A nanobody against an HTH cro/C1-type domain-containing protein

The target was an HTH cro/C1-type domain-containing protein from Verrucomicrobiaceae, possibly a single domain of it.

Target sequence: MSNGSQINPTERRLVLLLKEERLKQNLSATALAESIGVSRTTITHLENDQARPTLWVLLQIAHGLKLNLADFLAQASSGRRR

Starting nanobody, numbered sequentially along the chain: QVKLEESGGGLVQAGGSLRLSCAASGSLSFIFDIGWFRQAPGKEREFVADIERLLGSTYYADSVKGRFTIYRDNYKNTVYLQMNSLKPEDTAVYYCNAWRRLGNIDYWGQGTQVTVSS

Structure prediction before any mutation:
């Protein structure tokens, strides 16, 4: 159970999906950070739930991973009905 | 692309317990949740419980809250449904389900029979 008192669930899911995609591409956090001009710590703190992302950072990560952020955001959105 | 294999069903007396297992394999990256539905004879398939793949949040149908617990192993490849205080009305075929939110695709297991005798 994460300490999620300050977590938006969509934001957290999106970060985790982006991390999974980075790993699928065999990219280190350092390599991604260098390719998009942010610090390695920016990536690792985000992925480890130690910092919340800004929209700017999310857009840079999506660009570096060559993915459609809108699709990943849709996937991260609330689940289905119950 | 996603395979789901259920186990753990059987015959049990009212008030008893069973644990169902669903082993998931394949392309799980965009699976939003994995869980259980059930279908009794002559009735439509109904939601029982699920667990979100990424956040681990759990959700339950009102009819099972407090009696059923869904959880997963440390590797998140197997989802379990612990069913306690079973009632005859819980009798059904229980189906594991994985939902791929992008594209709205449901994957189903073959089902496992749970029979609760009075």
């Amino acid at each position: 159970m994460s300490n999620g008192s300050q977590i938006n669930p969509t934001e957290r899911r999106l970060v985790l999906l982006l991390k999974e995609e980075r790993l699928k591409q065999n990219l280190s956090a350092t390599a991604l950070a260098e390719s998009i001009g942010v610090s390695r710590t920016t990536i690792t703190h985000l992925e480890n739930d130690q910092a919340r992302p800004t929209l700017w950072v999310l857009l840079q990560i999506a660009h570096g991973l060559k993915l459609n952020l809108a699709d990943f955001l849709a996937q991260a959105s609330s689940g289905r009905r119950r | 692309q996603v395979k789901l294999e259920e186990s753990g069903g059987g015959l049990v007396q009212a008030g008893g317990s069973l644990r169902l297992s669903c082993a998931a394999s394949g392309s799980l990256s965009f699976i939003f949740d994995i869980g259980w539905f059930r279908q009794a004879p002559g009735k439509e398939r109904e939601f029982v419980a699920d667990i979100e793949r990424l956040l681990g949040s759990t959700y339950y149908a009102d009819s099972v809250k407090g009696r059923f617990t869904i959880y997963r192993d440390n590797y998140k490849n197997t989802v379990y449904l612990q069913m306690n205080s079973l009632k005859p009305e819980d009798t059904a075929v229980y189906y594991c389900n994985a939902w791929r939110r992008l594209g709205n695709i449901d994957y189903w297991g073959q089902g496992t029979q749970v029979t609760v005798s009075s």

All structures and outcomes described here are computed predictions, and none has been checked by experiment.

The first variant combined p.Phe30Asn and p.Phe32Leu in the binder's CDR1. Phe30 had rested against target Phe72 and Gln75, with a backbone hydrogen bond to the latter, while Phe32 lay against target Arg13, Ser78 and Gly79. The variant ranked far worse than the starting design, which remained the reference, and could not be placed reliably on the target. Losing the broad aromatic surfaces was a plausible cause, although the pairing concealed each swap's share.

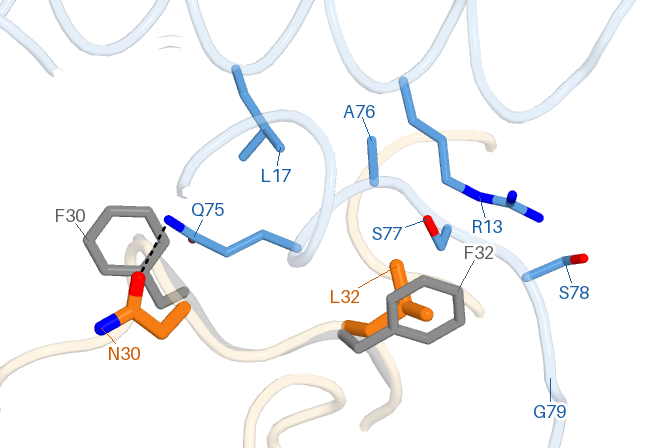
The swaps p.Phe30Asn and p.Phe32Leu near target Arg13, Gln75 and Ser78, with old side chains in gray, new ones in orange and target residues in blue. Each close-up shows one of several predicted models, with close polar atoms joined by dashes; the text follows the consensus of the predictions, so the two can differ.

The swap p.Phe32Ile, made alone, put a branched aliphatic side chain in place of the ring beside target Arg13, Ser78 and Gly79. The predicted effect was strongly negative, and no dependable binding pose emerged. A flat ring can lie along an arginine or a stretch of backbone, which isoleucine probably could not imitate.

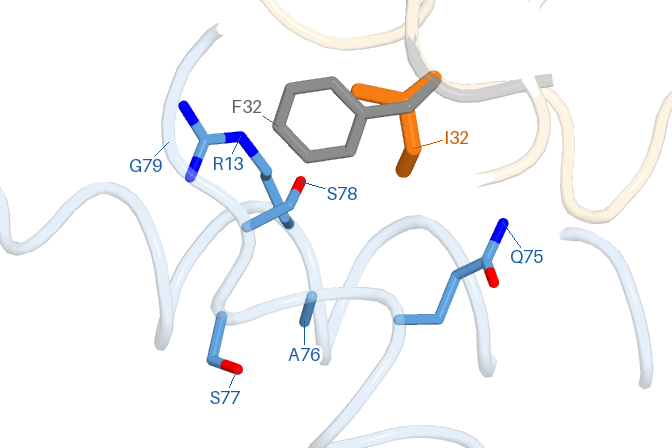
The swap p.Phe32Ile beside target Arg13, Ser78 and Gly79.

With p.Ser29Tyr, a large ring replaced a CDR1 serine that only grazed target Leu17 and Glu20. The modelled interface deteriorated. Tyr29 found no steady partner, and the binder shifted: its Phe30 lost target Phe72 and Gln75, while its Asp33 and Asp50 picked up target Arg80. The added bulk seemed to have disturbed the seating of CDR1, at a cost the new contacts did not repay.

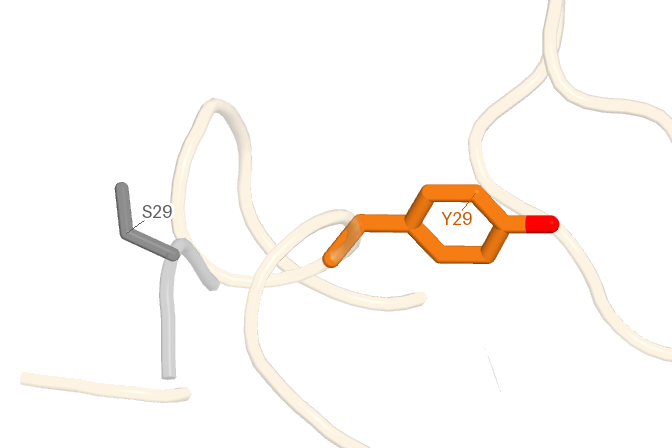
The swap p.Ser29Tyr, with the old binder laid onto the new pose and no target residue near enough to draw.

In CDR2, p.Arg53Glu was paired with p.Leu54Val. Arg53 had formed a salt bridge with target Glu20, and Leu54 had nestled against target Arg13, Leu16 and Leu17. By the model, this variant was much less likely to bind, and its position on the target was uncertain. Charge reversal would set one acid against another, and valine would reach less far toward the leucines; either could have been responsible.

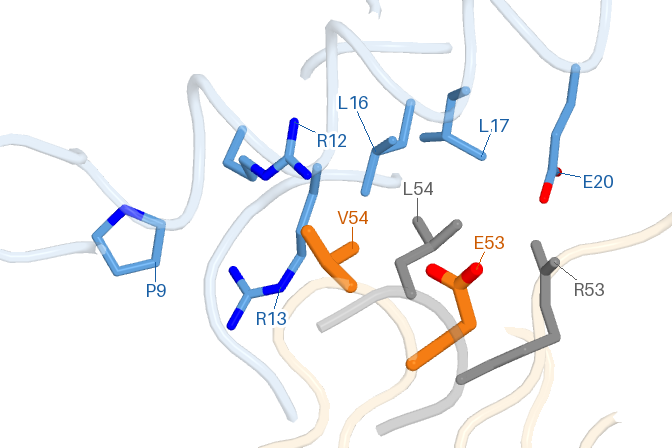
The swaps p.Arg53Glu and p.Leu54Val, laid onto the earlier pose near target Arg13, Leu16, Leu17 and Glu20.

The swap p.Asp33Glu lengthened the CDR1 acid that paired with target Arg82. The predicted effect was neutral, and the reference kept its aspartate. Glu33 made the same salt bridge, suggesting that the flexible arginine at the end of the target chain could accommodate either length.

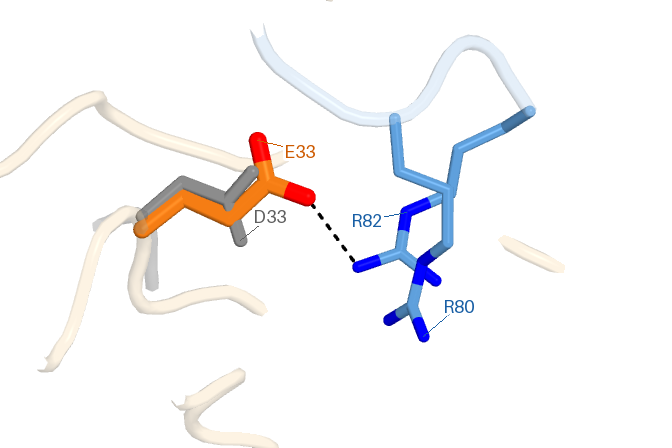
The swap p.Asp33Glu with target Arg80 and Arg82.

Another acid that formed a salt bridge with target Arg82, this one in CDR2, was replaced in p.Asp50Leu. The variant ranked far worse and yielded no trustworthy pose. Leucine is roughly similar to aspartate in shape but carries no charge, so the arginine probably needed a charged partner here even with binder Asp33 still present.

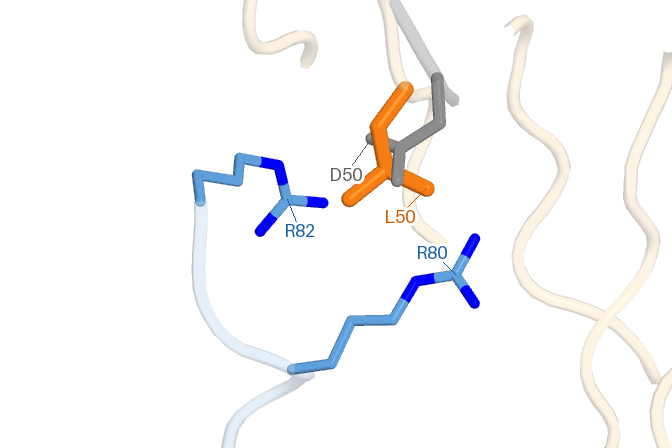
The swap p.Asp50Leu, laid onto the earlier pose near target Arg80 and Arg82.

The next variant joined p.Phe30Trp in CDR1 to p.Leu102Arg in CDR3. Phe30 had leaned on target Phe72 and Gln75, and both old residues had made backbone hydrogen bonds to Gln75. The modelled interaction got stronger, and this variant became the reference. Trp30 preserved the phenylalanine's contacts with a larger ring, while Arg102 gave up the bond to Gln75 and instead lay against target Asp71 in a salt bridge. Extra aromatic surface and the new charge pair could both have helped, but their contributions were not separated.

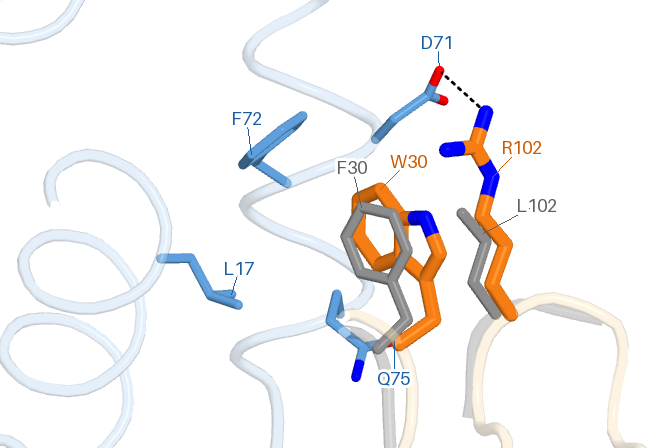
The swaps p.Phe30Trp and p.Leu102Arg with target Asp71, Phe72 and Gln75.

On this background, p.Arg101Ile changed a CDR3 arginine that hydrogen-bonded to the backbone of target Ala74 and Ser78 and ran alongside target Gln75 and Ser77. The modelled interface deteriorated sharply, leaving no credible pose. Where a helix gives way to a loop, as the target does here, backbone carbonyls are often free to accept hydrogen bonds, and an isoleucine side chain has none to donate.

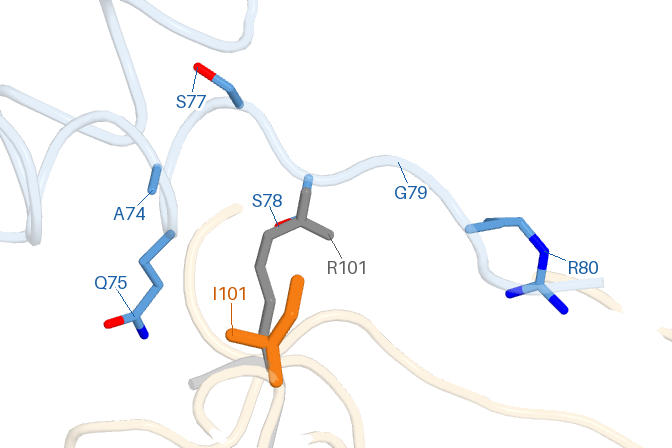
The swap p.Arg101Ile near target Ala74, Gln75, Ser77 and Ser78.

The swap p.Arg101Asn offered a short, neutral amide to the same stretch of target, from Ala74 to Ser78. It ranked worse than the reference. Asn101 still bonded to the target backbone, at Gln75 and Ser78, but lacked the arginine's packing. Binder Phe32 gained contact with target Ser78, while Trp30 lost its backbone bond to target Gln75. A polar group apparently did part of the job, with length and perhaps charge needed for the rest.

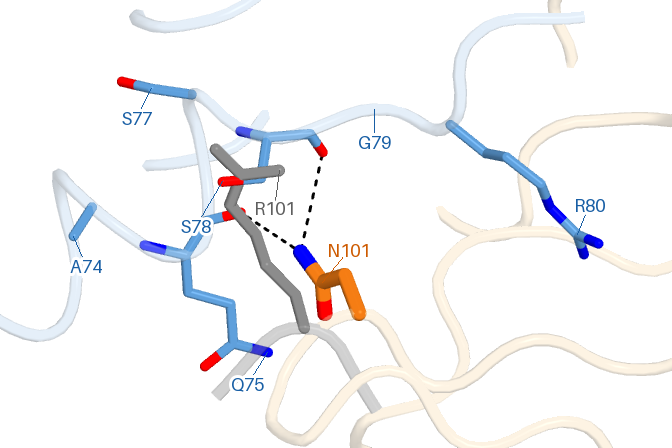
The swap p.Arg101Asn near target Ala74, Gln75, Ser77 and Ser78.

Next door, p.Arg102Val replaced the arginine paired with target Asp71. The modelled interaction got weaker, so Arg102 was retained. Val102 touched target Gln75 instead. Binder Arg101 gained a bond to the backbone of target Ser77, but Phe32 lost contact with target Gly79 and Asn97 lost its hydrogen bond to target Arg80. The comparison supported a role for the Asp71 salt bridge, though it did not show whether Trp30 had also helped earlier.

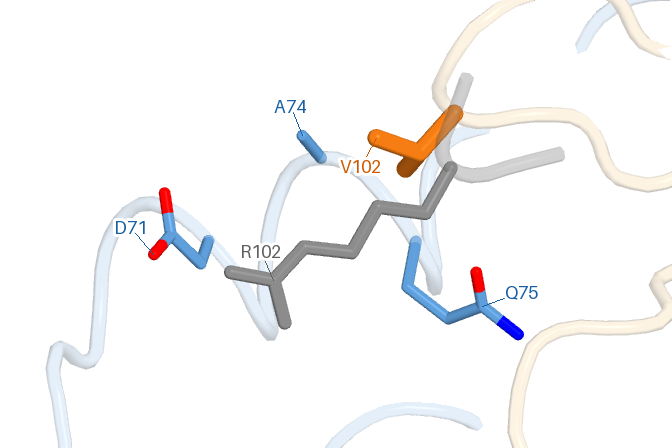
The swap p.Arg102Val with target Asp71, Ala74 and Gln75.

The swaps p.Asp33Tyr and p.Leu54Arg were made together, altering a salt-bridge partner of target Arg82 and the leucine seated against target Arg13, Leu16 and Leu17. The predicted effect was strongly negative, and the complex had no well-defined arrangement. One swap removed a favorable charge, and the other brought a positive charge to a partly hydrophobic patch beside an arginine. Neither could be singled out.

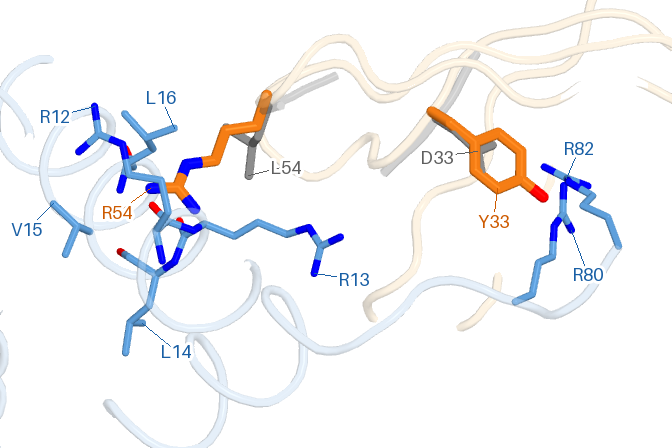
The swaps p.Asp33Tyr and p.Leu54Arg, laid onto the earlier pose near target Arg13, Leu16 and Arg82.

With p.Arg53Ser, the CDR2 partner of target Glu20 became small and neutral. By the model, binding was much less likely, and no reliable pose was found. Since serine introduced neither repulsion nor bulk, loss of the salt bridge was the simplest explanation, and it also fitted the earlier variant carrying Glu53.

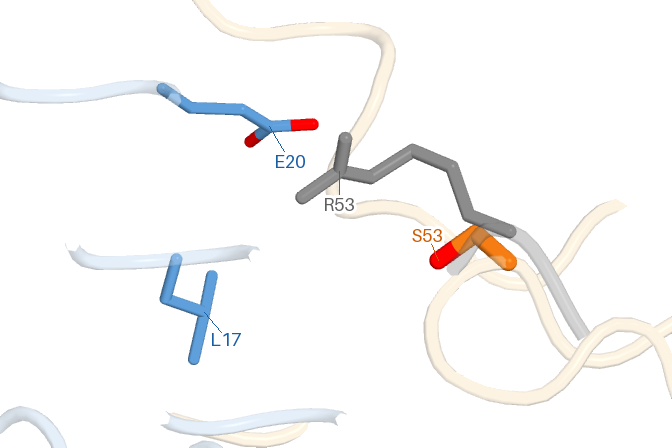
The swap p.Arg53Ser, laid onto the earlier pose near target Leu17 and Glu20.

The swap p.Ser29Ile returned to the CDR1 serine, which in the current reference just brushed target Leu17 and Gln75. This variant ranked far worse and could not be positioned with any certainty. Such slight contacts did not explain the loss. Taken with the tyrosine result, it suggested that a small residue here helped the loop keep its shape.

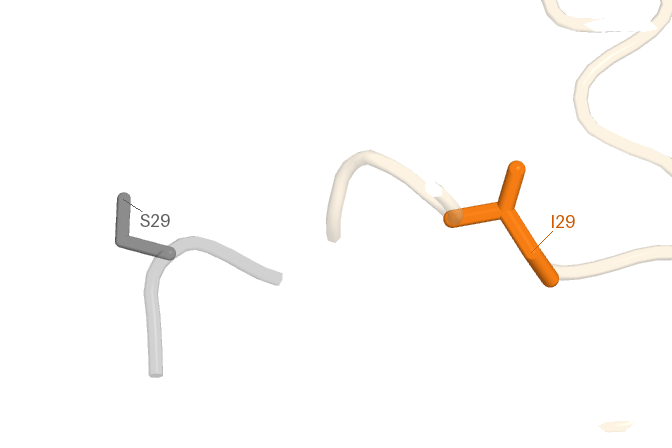
The swap p.Ser29Ile, laid onto the earlier pose with no target residue near enough to draw.

In p.Arg101Leu, leucine replaced the arginine that bonded to the backbone of target Ala74 and Ser78. The modelled interaction became much weaker, with no convincing pose. Leucine branches differently from isoleucine yet fared similarly, whereas asparagine had cost less. The shared defect was probably a side chain unable to make hydrogen bonds.

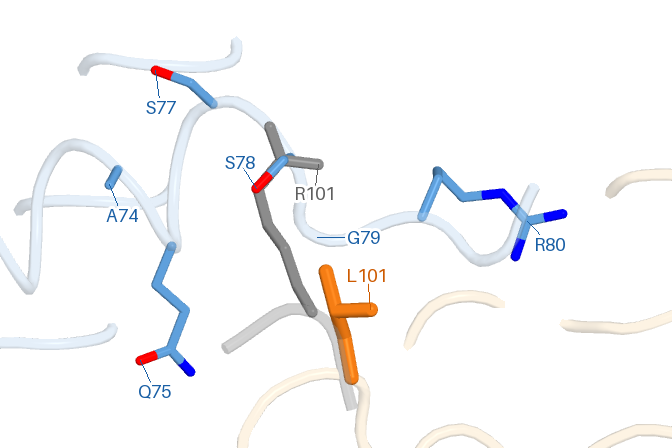
The swap p.Arg101Leu near target Ala74, Gln75, Ser77 and Ser78.

The swap p.Phe32Tyr added a hydroxyl to the CDR1 ring that lay against target Arg13 and Gly79. The modelled interface improved, and the variant was carried forward as the reference. Tyr32 kept that packing and added hydrogen bonds to Arg13 and to the backbone of target Ser77 and Gly79. Binder Arg101 also gained bonds to the backbone of target Gln75 and Ser77. Tyrosine likely suited the site because it preserved the flat ring while satisfying the polar groups around it.

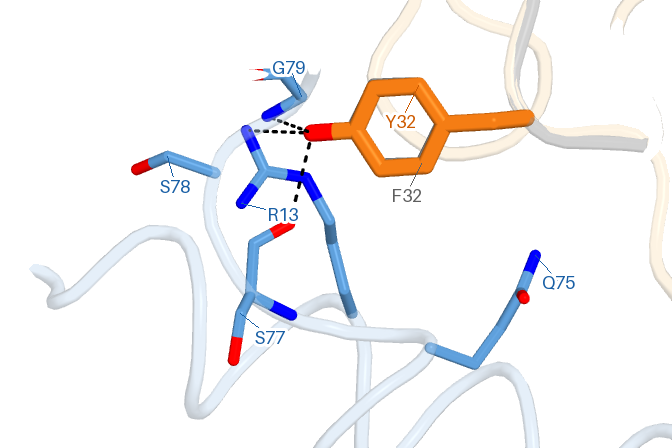
The swap p.Phe32Tyr with target Arg13, Ser77 and Gly79.

Another variant combined p.Ile31Met in CDR1 with p.Leu55Trp in CDR2. Ile31 had made only glancing contact with target Gln75, whereas Leu55 sat against target Pro9, Arg12 and Arg13. The pair ranked far worse and gave no dependable pose. Tryptophan may have been too large for that helical surface, but an effect of methionine on CDR1 could not be excluded.

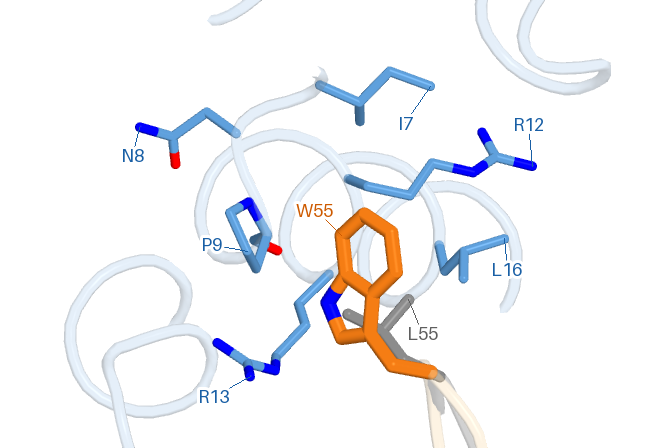
The swap p.Leu55Trp, laid onto the earlier pose near target Pro9, Arg12 and Arg13.

With p.Tyr32Leu, an aliphatic side chain replaced the ring that touched target Arg13 and Gly79 and hydrogen-bonded to both and to Ser77. The predicted effect was strongly negative, and the binder's placement became uncertain. Both ring and hydroxyl were gone. Together with the isoleucine result, this implied that hydrophobicity alone was insufficient at position 32.

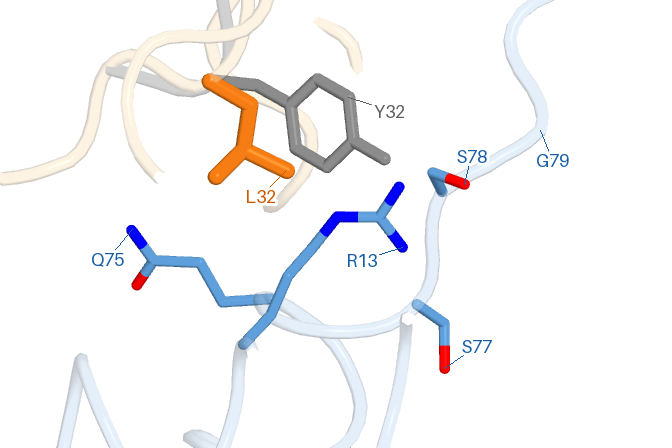
The swap p.Tyr32Leu near target Arg13, Ser77 and Gly79.

The swaps p.Glu52Asn in CDR2 and p.Asp106Ser in CDR3 neutralized acids that had formed salt bridges with target Arg13 and Arg80, respectively. By the model, the variant was far less likely to bind, and it lacked a reliable pose. Neutral polar groups seemed to be poor substitutes for charges on this arginine-rich surface, although the loss could have come from either swap or both.

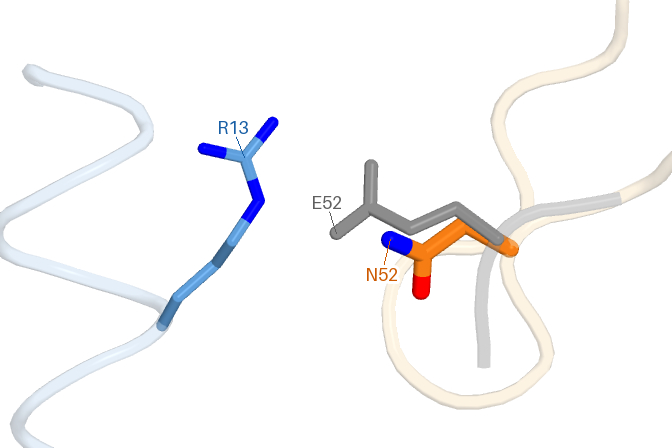
The swap p.Glu52Asn, laid onto the earlier pose near target Arg13.

The best design overall carried p.Phe30Trp, p.Phe32Tyr and p.Leu102Arg. It ranked far better than the starting nanobody, and its interface was predicted with moderate confidence.

Final sequence: QVKLEESGGGLVQAGGSLRLSCAASGSLSWIYDIGWFRQAPGKEREFVADIERLLGSTYYADSVKGRFTIYRDNYKNTVYLQMNSLKPEDTAVYYCNAWRRRGNIDYWGQGTQVTVSS

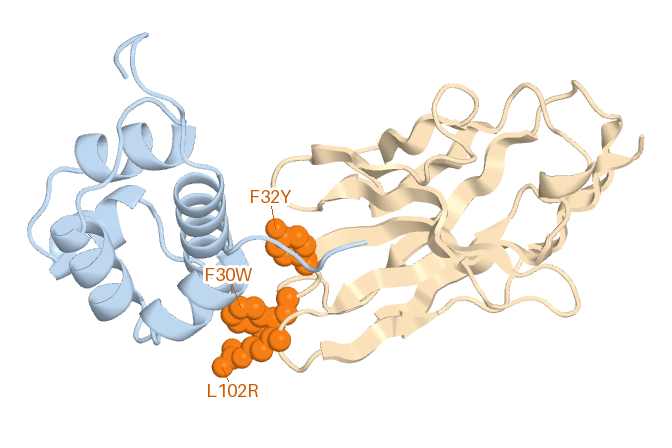
The whole final complex, with the target in pale blue, the binder in pale orange and the side chains that differ from the start as orange spheres.

For this target, the predictions favored aromatic residues in CDR1 and a hydrogen-bond donor in CDR3. Binder position 32 did best with tyrosine, which linked target Arg13 to the loop from Ser77 to Gly79. Position 30 held a large ring against target Phe72 and Gln75, although tryptophan's advantage over phenylalanine was never isolated. Position 101 preferred a long arginine bonding to the backbone at the end of the target helix.

The predictions also favored matched charges: binder Arg53 for target Glu20, binder Arg102 for target Asp71, and binder Asp50 with either acid at position 33 for target Arg82. Binder Glu52 and Asp106 met target Arg13 and Arg80, and Leu54 and Leu55 covered the target helix from Pro9 to Leu17, but these residues were changed only in paired swaps, so their individual importance was less certain. Binder Phe47 and Trp99 rested on the target's tail and were never varied. The changes to avoid, by the model, were aliphatic side chains at positions 32 and 101, loss of the charges at 50, 53 and 102, and bulk at position 29, even though that residue hardly met the target.